The target is the excreted virulence factor EspC (type VII ESX diderm) from Amycolatopsis: MIGFETDLQDLRDASGHLGAAADAAEQAHAGVRKLDVPTAPEGGGIFDIGAMMPVYNVFGRTLGMPAVSQAFEKHREQILDLIGQLQRSTRDTSHALLTVADMYAKAEADAQASLHRAAQG

The starting design is a 68-residue minibinder: MKEAKKILEEQLEKNEKNKKKTEETFKELKSEGGSKEELDKLYKEIAEIFDEQIEELKKRIKKAEKAQ

Here is the predicted structure of the unmutated complex.
């Protein structure tokens, strides 16, 4: 019983951590959507697009801007899609762990009730 | 217990497929232009989050197998 209670707590803790990670992914998704200028992302984290700015510089001096804008827009949309997929996958894993924790808790409650009835009868 | 293991196994399969799809999409993005180094950094961070989920699911499946 003591080991089973620890396992339930561990499952619920893991679900909570994954839920927080899904929330973080959602915040990153919203942050990328609000970026109007590739040169000024929120700091140098995982979305540092400064490496793409040299391409803009060269393109603006030698090539037409519509082709560069289309390539960048395409990458931005695909990156947003990937972050969204990560958020959903992380949320789904969190929910799966919670469902399993609930199933384990119900199985223990049912076993306890059965033992109680047998002891009385 | 069998039902719990099935739920975990189905989620594990989905996460592994989604990670593989993500990897393939990043390969396409790198071939279409942009900084390969920055795309690799982004992929690595996304992959680590998938790997945490995959590792947790595998751990819980093993625990479900031991409880049977």
């Amino acid at each position: 019983m003591i080991g089973f209670e620890t396992d339930l707590q561990d499952l619920r803790d893991a679900s909570g951590h994954l839920g927080a990670a899904a929330d973080a992914a959602e915040q990153a998704h919203a942050g990328v959507r609000k970026l109007d200028v590739p040169t000024a992302p929120e700091g140098g984290g995982i979305f540092d697009i400064g490496a793409m700015m040299p391409v803009y510089n060269v393109f603006g001096r030698t090539l037409g801007m519509p082709a560069v804008s289309q390539a960048f827009e395409k990458h931005r949309e695909q990156i947003l899609d990937l972050i969204g997929q990560l958020q959903r996958s992380t949320r789904d894993t969190s929910h799966a762990l919670l469902t399993v924790a609930d199933m384990y808790a119900k199985a223990e409650a049912d076993a306890q009730a059965s033992l109680h009835r047998a002891a009385q009868g | 217990m069998k039902e719990a293991k099935k739920i975990l196994e189905e989620q594990l399969e989905k996460n592994e497929k989604n990670k593989k799809k993500t990897e393939e999409t990043f390969k396409e993005l790198k071939s279409e232009g942009g900084s390969k180094e920055e795309l690799d950094k982004l992929y690595k961070e996304i992959a680590e989050i998938f790997d945490e989920q995959i590792e947790e699911l595998k751990k819980r499946i093993k625990k479900a197998e031991k409880a049977q």

The site is mostly helical. Binder helix 1 follows the target from His75 past Leu82 to Val100, Met103 and Tyr104. Helix 2 covers target Ile79, Leu86 and Leu18, hydrogen-bonds to Thr90 and Thr93, and reaches the acidic Asp7 and Asp10. All structures and binding outcomes here are computed predictions, not measurements. Each trial modifies the baseline, the best design so far.

Trial 1 combines L29F and R60A. Binder Leu29 touches target His75 and Gln78, while Arg60 lies against target Asp10 and Leu11, hydrogen-bonding to the Asp10 backbone. Predicted affinity is lower. Phe29 adds target Ile79 and Leu82, but Ala60 gives up the hydrogen bond and most packing, which may outweigh that gain.

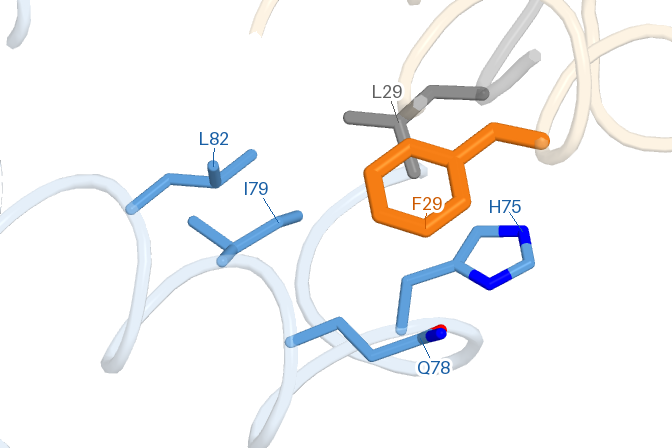
L29F beside target His75, Gln78, Ile79 and Leu82, with the old side chain gray, the new orange and target residues blue. Here and below, any dashes link polar atoms that lie close in one sampled model; only those that persist from model to model count as bonds in the text.

Trial 2 makes L42R and E56R, at positions touching target Ile79 and Ala14, respectively. The pair is predicted to weaken binding. The binder shifts, with Arg42 meeting target Gly31 and Arg56 hydrogen-bonding to target His17. Binder Ile7 leaves target Val100 and Met103, so lost nonpolar packing is a plausible cause.

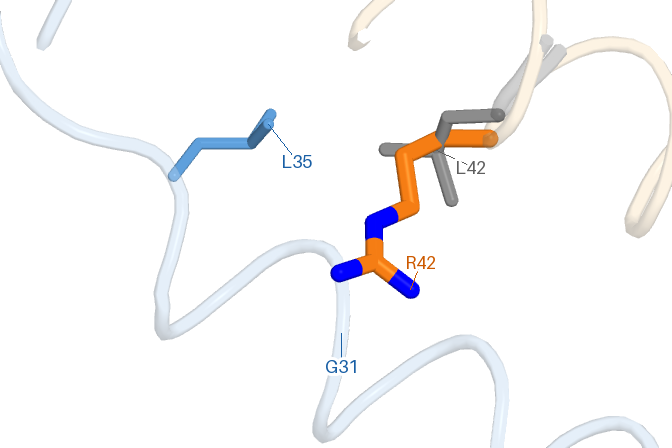
L42R near target Gly31 and Leu35, with the old binder overlaid on the new pose.

In trial 3, E45M and A64F replace a glutamate with no stable target contact and an alanine that grazes target Tyr104. Predicted affinity is essentially unchanged. Met45 finds no partner, and Phe64 gains Tyr104 as binder Ala4 loses it, perhaps an even exchange.

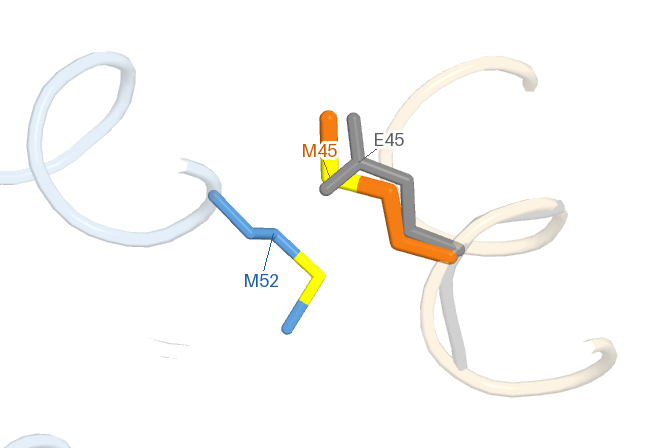
E45M near target Met52, with the old binder overlaid on the new pose.

Trial 4 introduces E56N and K63V. Binder Glu56 rests on target Ala14, and Lys63 forms a salt bridge with target Asp7. Predicted binding stays about level. Both new residues make only slight contact, but the pose shifts and binder Arg60 takes over the Asp7 bridge, possibly compensating.

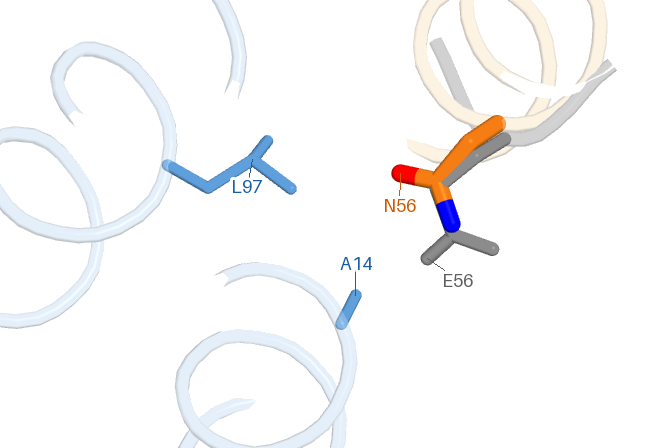
E56N near target Ala14 and Leu97.

Trial 5 pairs G33S, at a loop glycine brushing target His75, with R60H, at the arginine against target Asp10 and Leu11. Predicted affinity is higher, and both replacements enter the baseline. Ser33 has no lasting contact, while His60 keeps the packing without the hydrogen bond. In a shifted pose, binder Lys59 bridges to target Asp10 and binder Glu32 meets target His75, so the benefit may be indirect.

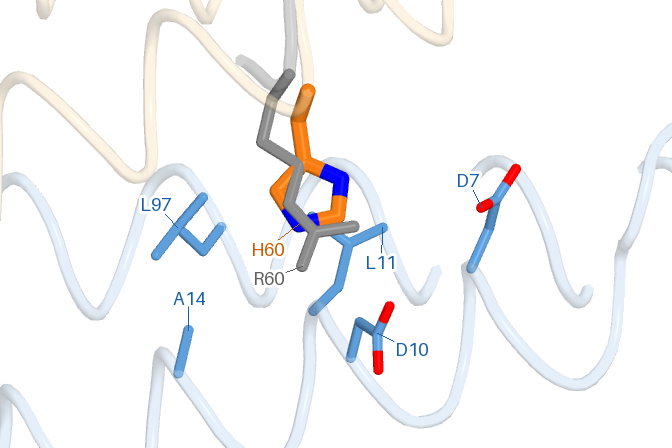
R60H among target Asp7, Asp10, Leu11 and Leu97.

Trial 6 tests M1Y and K59R. Binder Met1 skims target Tyr104, and Lys59 pairs with target Asp10. Predicted affinity is far lower. Tyr1 settles against Tyr104 and Arg59 retains the salt bridge, so the contacts do not explain the drop.

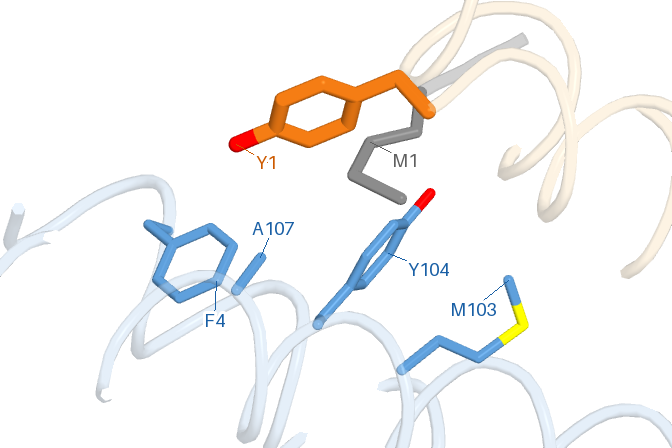
M1Y near target Phe4, Met103, Tyr104 and Ala107.

In trial 7, L8Q and L57Y replace leucines lying on target Val100 and Thr93, respectively. This is predicted to weaken binding greatly. The binder adopts a different pose, with Gln8 on target Leu97 and Tyr57 on target Leu18. Added polarity, added bulk or both probably disrupt the original fit.

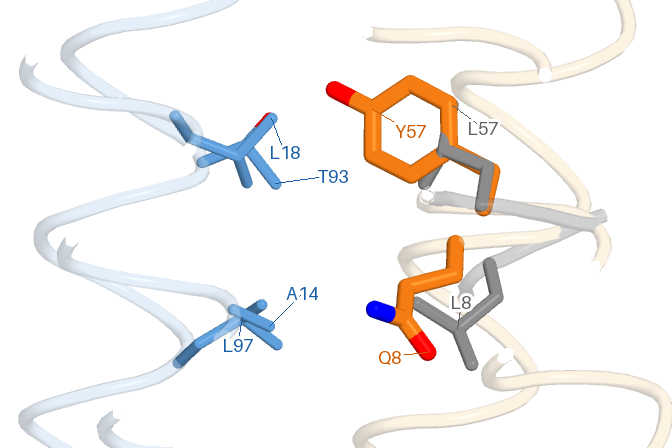
L8Q and L57Y near target Leu18, Thr93 and Leu97, with the old binder overlaid on the new pose.

Trial 8 makes E32F and L42M. In the baseline, Glu32 leans on target His75 and Leu42 only just reaches target Ile79. The result is lower predicted affinity. The new side chains make much the same contacts, leaving the cause unclear.

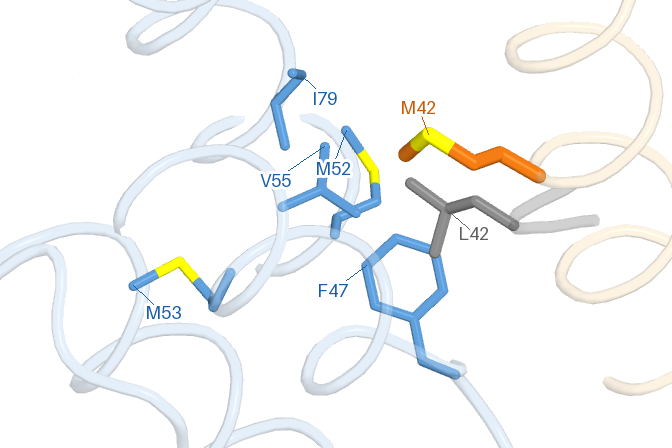
L42M near target Phe47, Met52, Met53 and Ile79.

Trial 9 combines E45F and Q53N. Binder Glu45 lacks a consistent partner, whereas Gln53 touches target Leu18 and hydrogen-bonds to Ser89, Thr90 and Thr93. The pair is predicted to strengthen binding and is carried forward. Phe45 meets target loop residue Met53, and binder Leu39 gains target Phe72. Binder Asn53 keeps its packing but hydrogen-bonds only to Thr90. Broader hydrophobic contact may explain the gain, though neither replacement is tested alone.

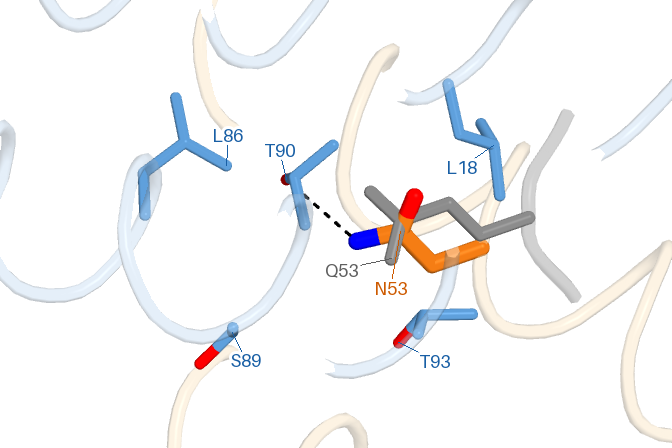
Q53N among target Leu18, Ser89, Thr90 and Thr93.

Trial 10 introduces A4M and A64F. Binder Ala4 sits on target Val100 and Tyr104, and Ala64 grazes the latter. Predicted affinity hardly moves. Met4 adds target Met103 and Phe64 covers Val100 and Tyr104, but packing lost at target Phe72 and Thr93 may offset this.

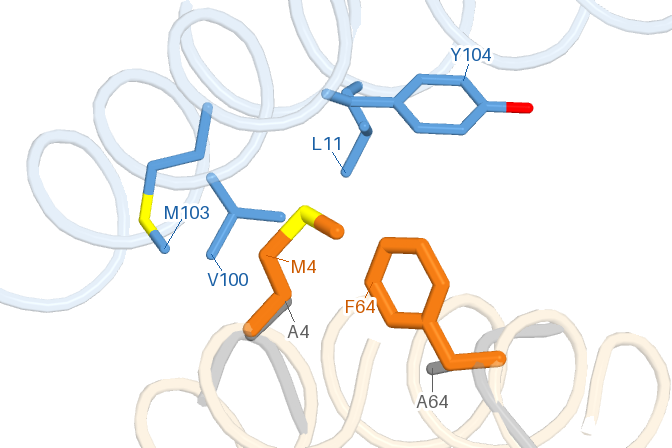
A4M and A64F beside target Val100, Met103 and Tyr104.

Trial 11 changes the same Ala4 with A4V and adds I7H, where isoleucine touches target Ala96 and Met103. Predicted binding is comparable to the baseline. His7 contacts target Ala96 and Thr99 while Val4 picks up Met103, which probably keeps this patch covered.

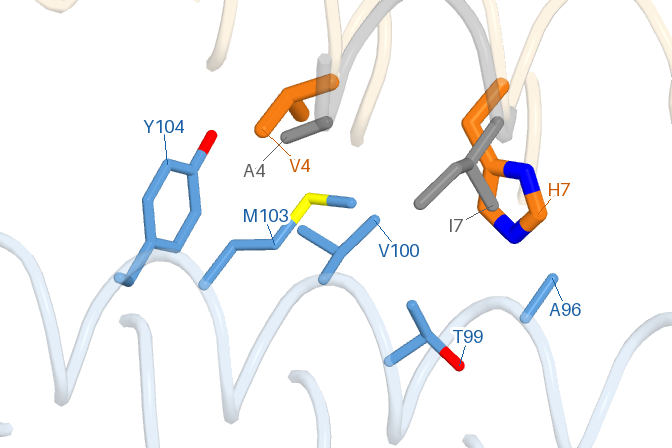
A4V and I7H beside target Ala96, Thr99, Val100 and Met103.

Trial 12 tests N53R and E56D. Binder Asn53 nestles among target Leu18, Thr90 and Thr93, and Glu56 touches target Ala14. Predicted affinity is much lower. Arg53 hydrogen-bonds to target Ser89 and Thr90 but leaves Leu18, and Asp56 makes no sustained contact. A long, charged residue may fit poorly where neutral amides sit, although either replacement could be responsible.

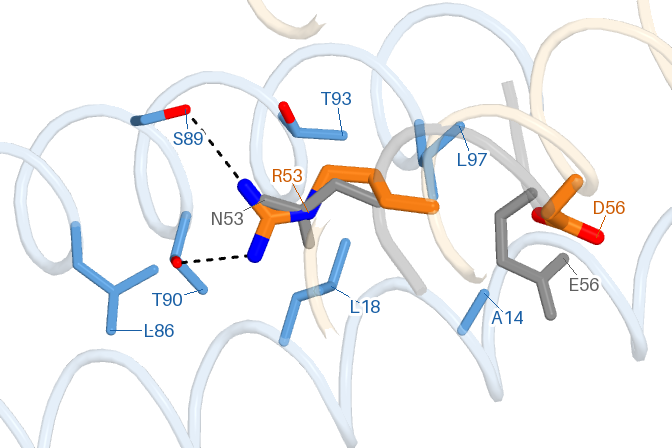
N53R and E56D near target Ala14, Leu18, Ser89 and Thr90.

In trial 13, L42I and F45I replace a leucine against target Leu63, Met65, Phe72 and Ile79 and a phenylalanine on target Met53. They are predicted to weaken binding. Ile42 trades Met65 and Phe72 for target Val68, and Ile45 moves to target Val58, Phe59 and Thr62. Shape, beyond hydrophobicity, seems to matter here.

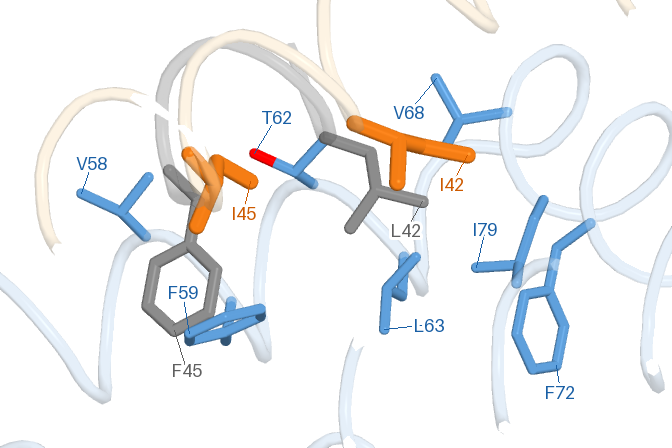
L42I and F45I among target Val58, Phe59, Leu63 and Val68.

Trial 14 repeats L42I in that hydrophobic cluster, now with N18L, where asparagine hydrogen-bonds to target Gln85 and Ser89. Predicted affinity is about the same. Ile42 keeps target Leu63, Phe72 and Ile79, Leu18 rests on Gln85, and binder Asn15 takes over the Ser89 bond. This suggests that the loss in trial 13 involves F45I, alone or in combination.

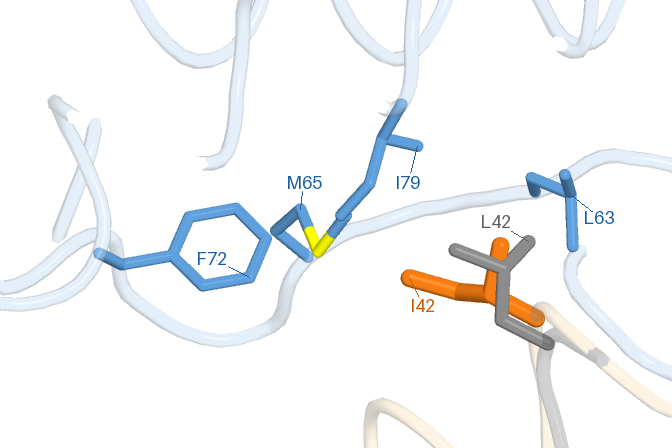
L42I among target Leu63, Met65, Phe72 and Ile79.

Trial 15 makes L29A and E52A. Binder Leu29 touches target His75, and Glu52 skims target Leu18 and Tyr56. There is little change in predicted binding. Ala29 still reaches His75 and Ala52 still brushes Leu18, so neither longer side chain appears essential.

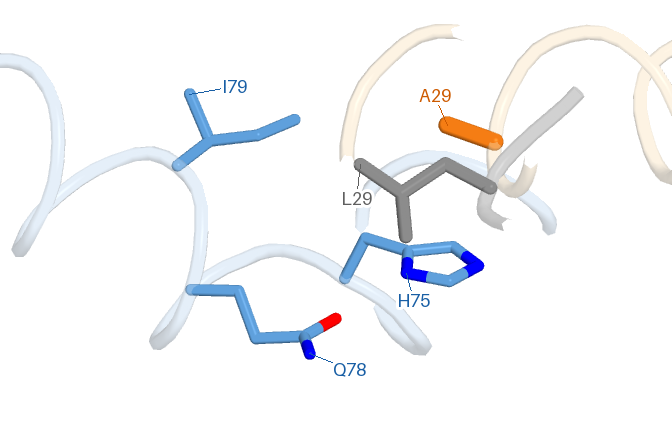
L29A beside target His75, Gln78 and Ile79.

Trial 16 pairs K21N with E48Y. Binder Lys21 lightly contacts target Gln85, as Glu48 does target Tyr56 and Phe59. Predicted affinity holds roughly steady. Neither new residue engages the target, consistent with both positions being peripheral.

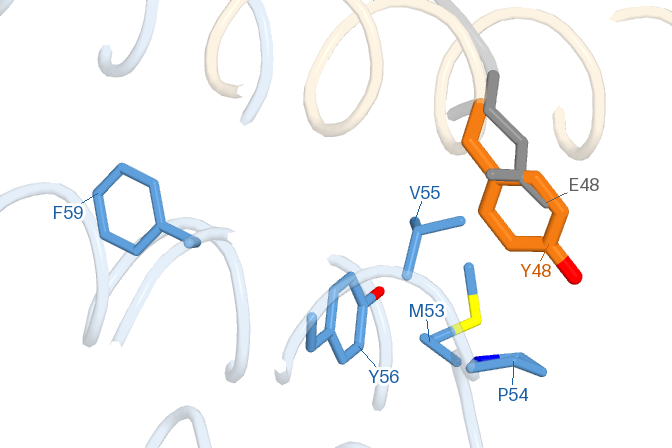
E48Y near target Met53, Tyr56 and Phe59.

Trial 17 alters that same glutamate with E48R and adds K63S, where lysine bridges to target Asp7 and Asp10. Predicted binding is similar to the baseline. Arg48 finds no regular partner and Ser63 scarcely reaches Asp7. The bridges appear dispensable, perhaps because binder Lys59 still pairs with Asp10.

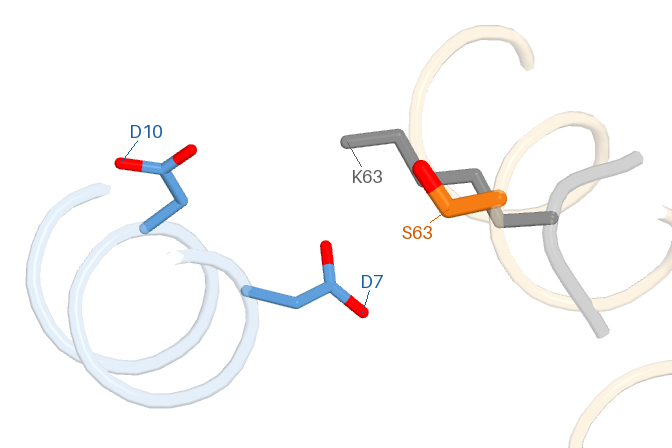
K63S beside target Asp7 and Asp10.

Trial 18 introduces A4F, at the alanine on target Val100 and Tyr104, and L29S, at the leucine on target His75. Together they lower predicted affinity. Phe4 adds target Met103, while Ser29 exchanges His75 for a hydrogen bond to target Gln78. That lost packing, which alanine preserves, or the bulk of Phe4 may be the cause.

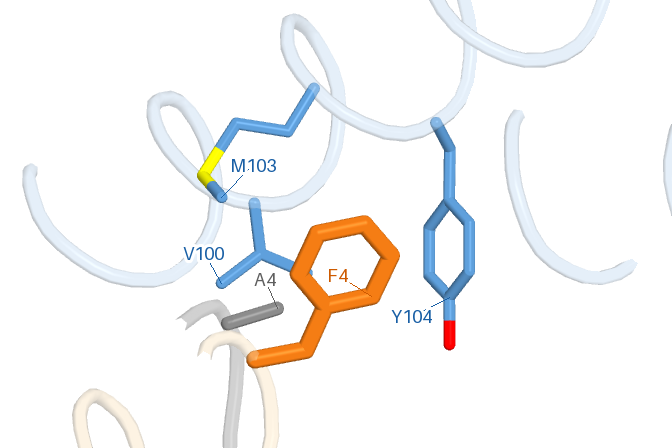
A4F beside target Val100, Met103 and Tyr104.

Trial 19 tests T22E and E52Q. Binder Thr22 lies on target Leu82, and Glu52 grazes target Leu18 and Tyr56. Predicted affinity remains much the same. Glu22 keeps Leu82 and Gln52 engages Leu18 more fully, apparently too small a change to matter.

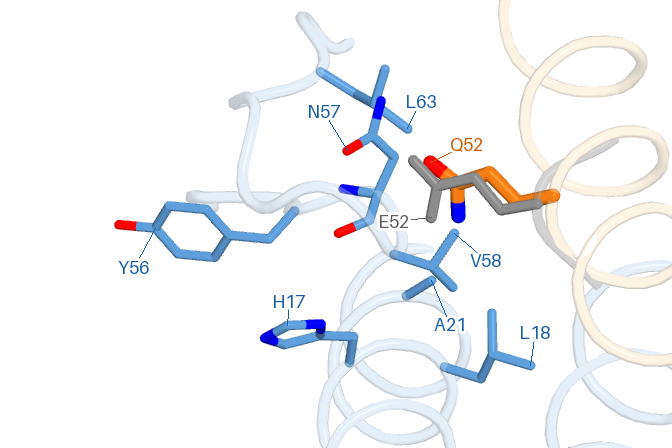
E52Q near target His17, Leu18, Ala21 and Tyr56.

The best design overall comes from trial 9, carries G33S, E45F, Q53N and R60H, and has higher predicted affinity than the start, with a confidently modelled interface: MKEAKKILEEQLEKNEKNKKKTEETFKELKSESGSKEELDKLYKFIAEIFDENIEELKKHIKKAEKAQ

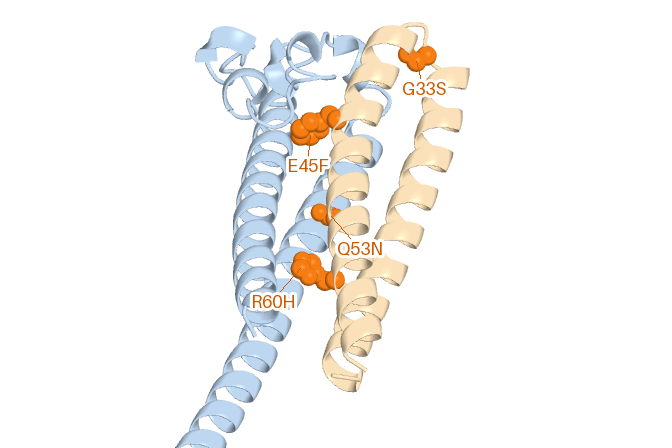
The final complex, with the target pale blue, the binder pale orange and side chains that differ from the start as orange spheres.

The predictions favor a largely nonpolar binder face with a neutral polar center. Binder Leu8 and Leu57 cover target Val100 and Thr93, Phe26 meets target Leu82, and Ile46, Ile49 and Phe50 surround target Leu86. Leucine or isoleucine at binder position 42, with phenylalanine at 45, extends this face onto the target's loops. An amide at binder position 53 suits target Thr90, while binder Lys59 and His60 suit the region around target Asp10. Binder positions 21, 48, 52, 63 and 64 appear tolerant.

The predictions disfavor arginine at binder positions 42 and 53, stripping position 60 to alanine, and the pairs L8Q with L57Y and M1Y with K59R. Because every replacement is tested with a partner, single-position preferences remain inferences. Extra aromatic contact with target Tyr104 brings no predicted gain in any pairing tried, so a close fit appears to count for more than added bulk.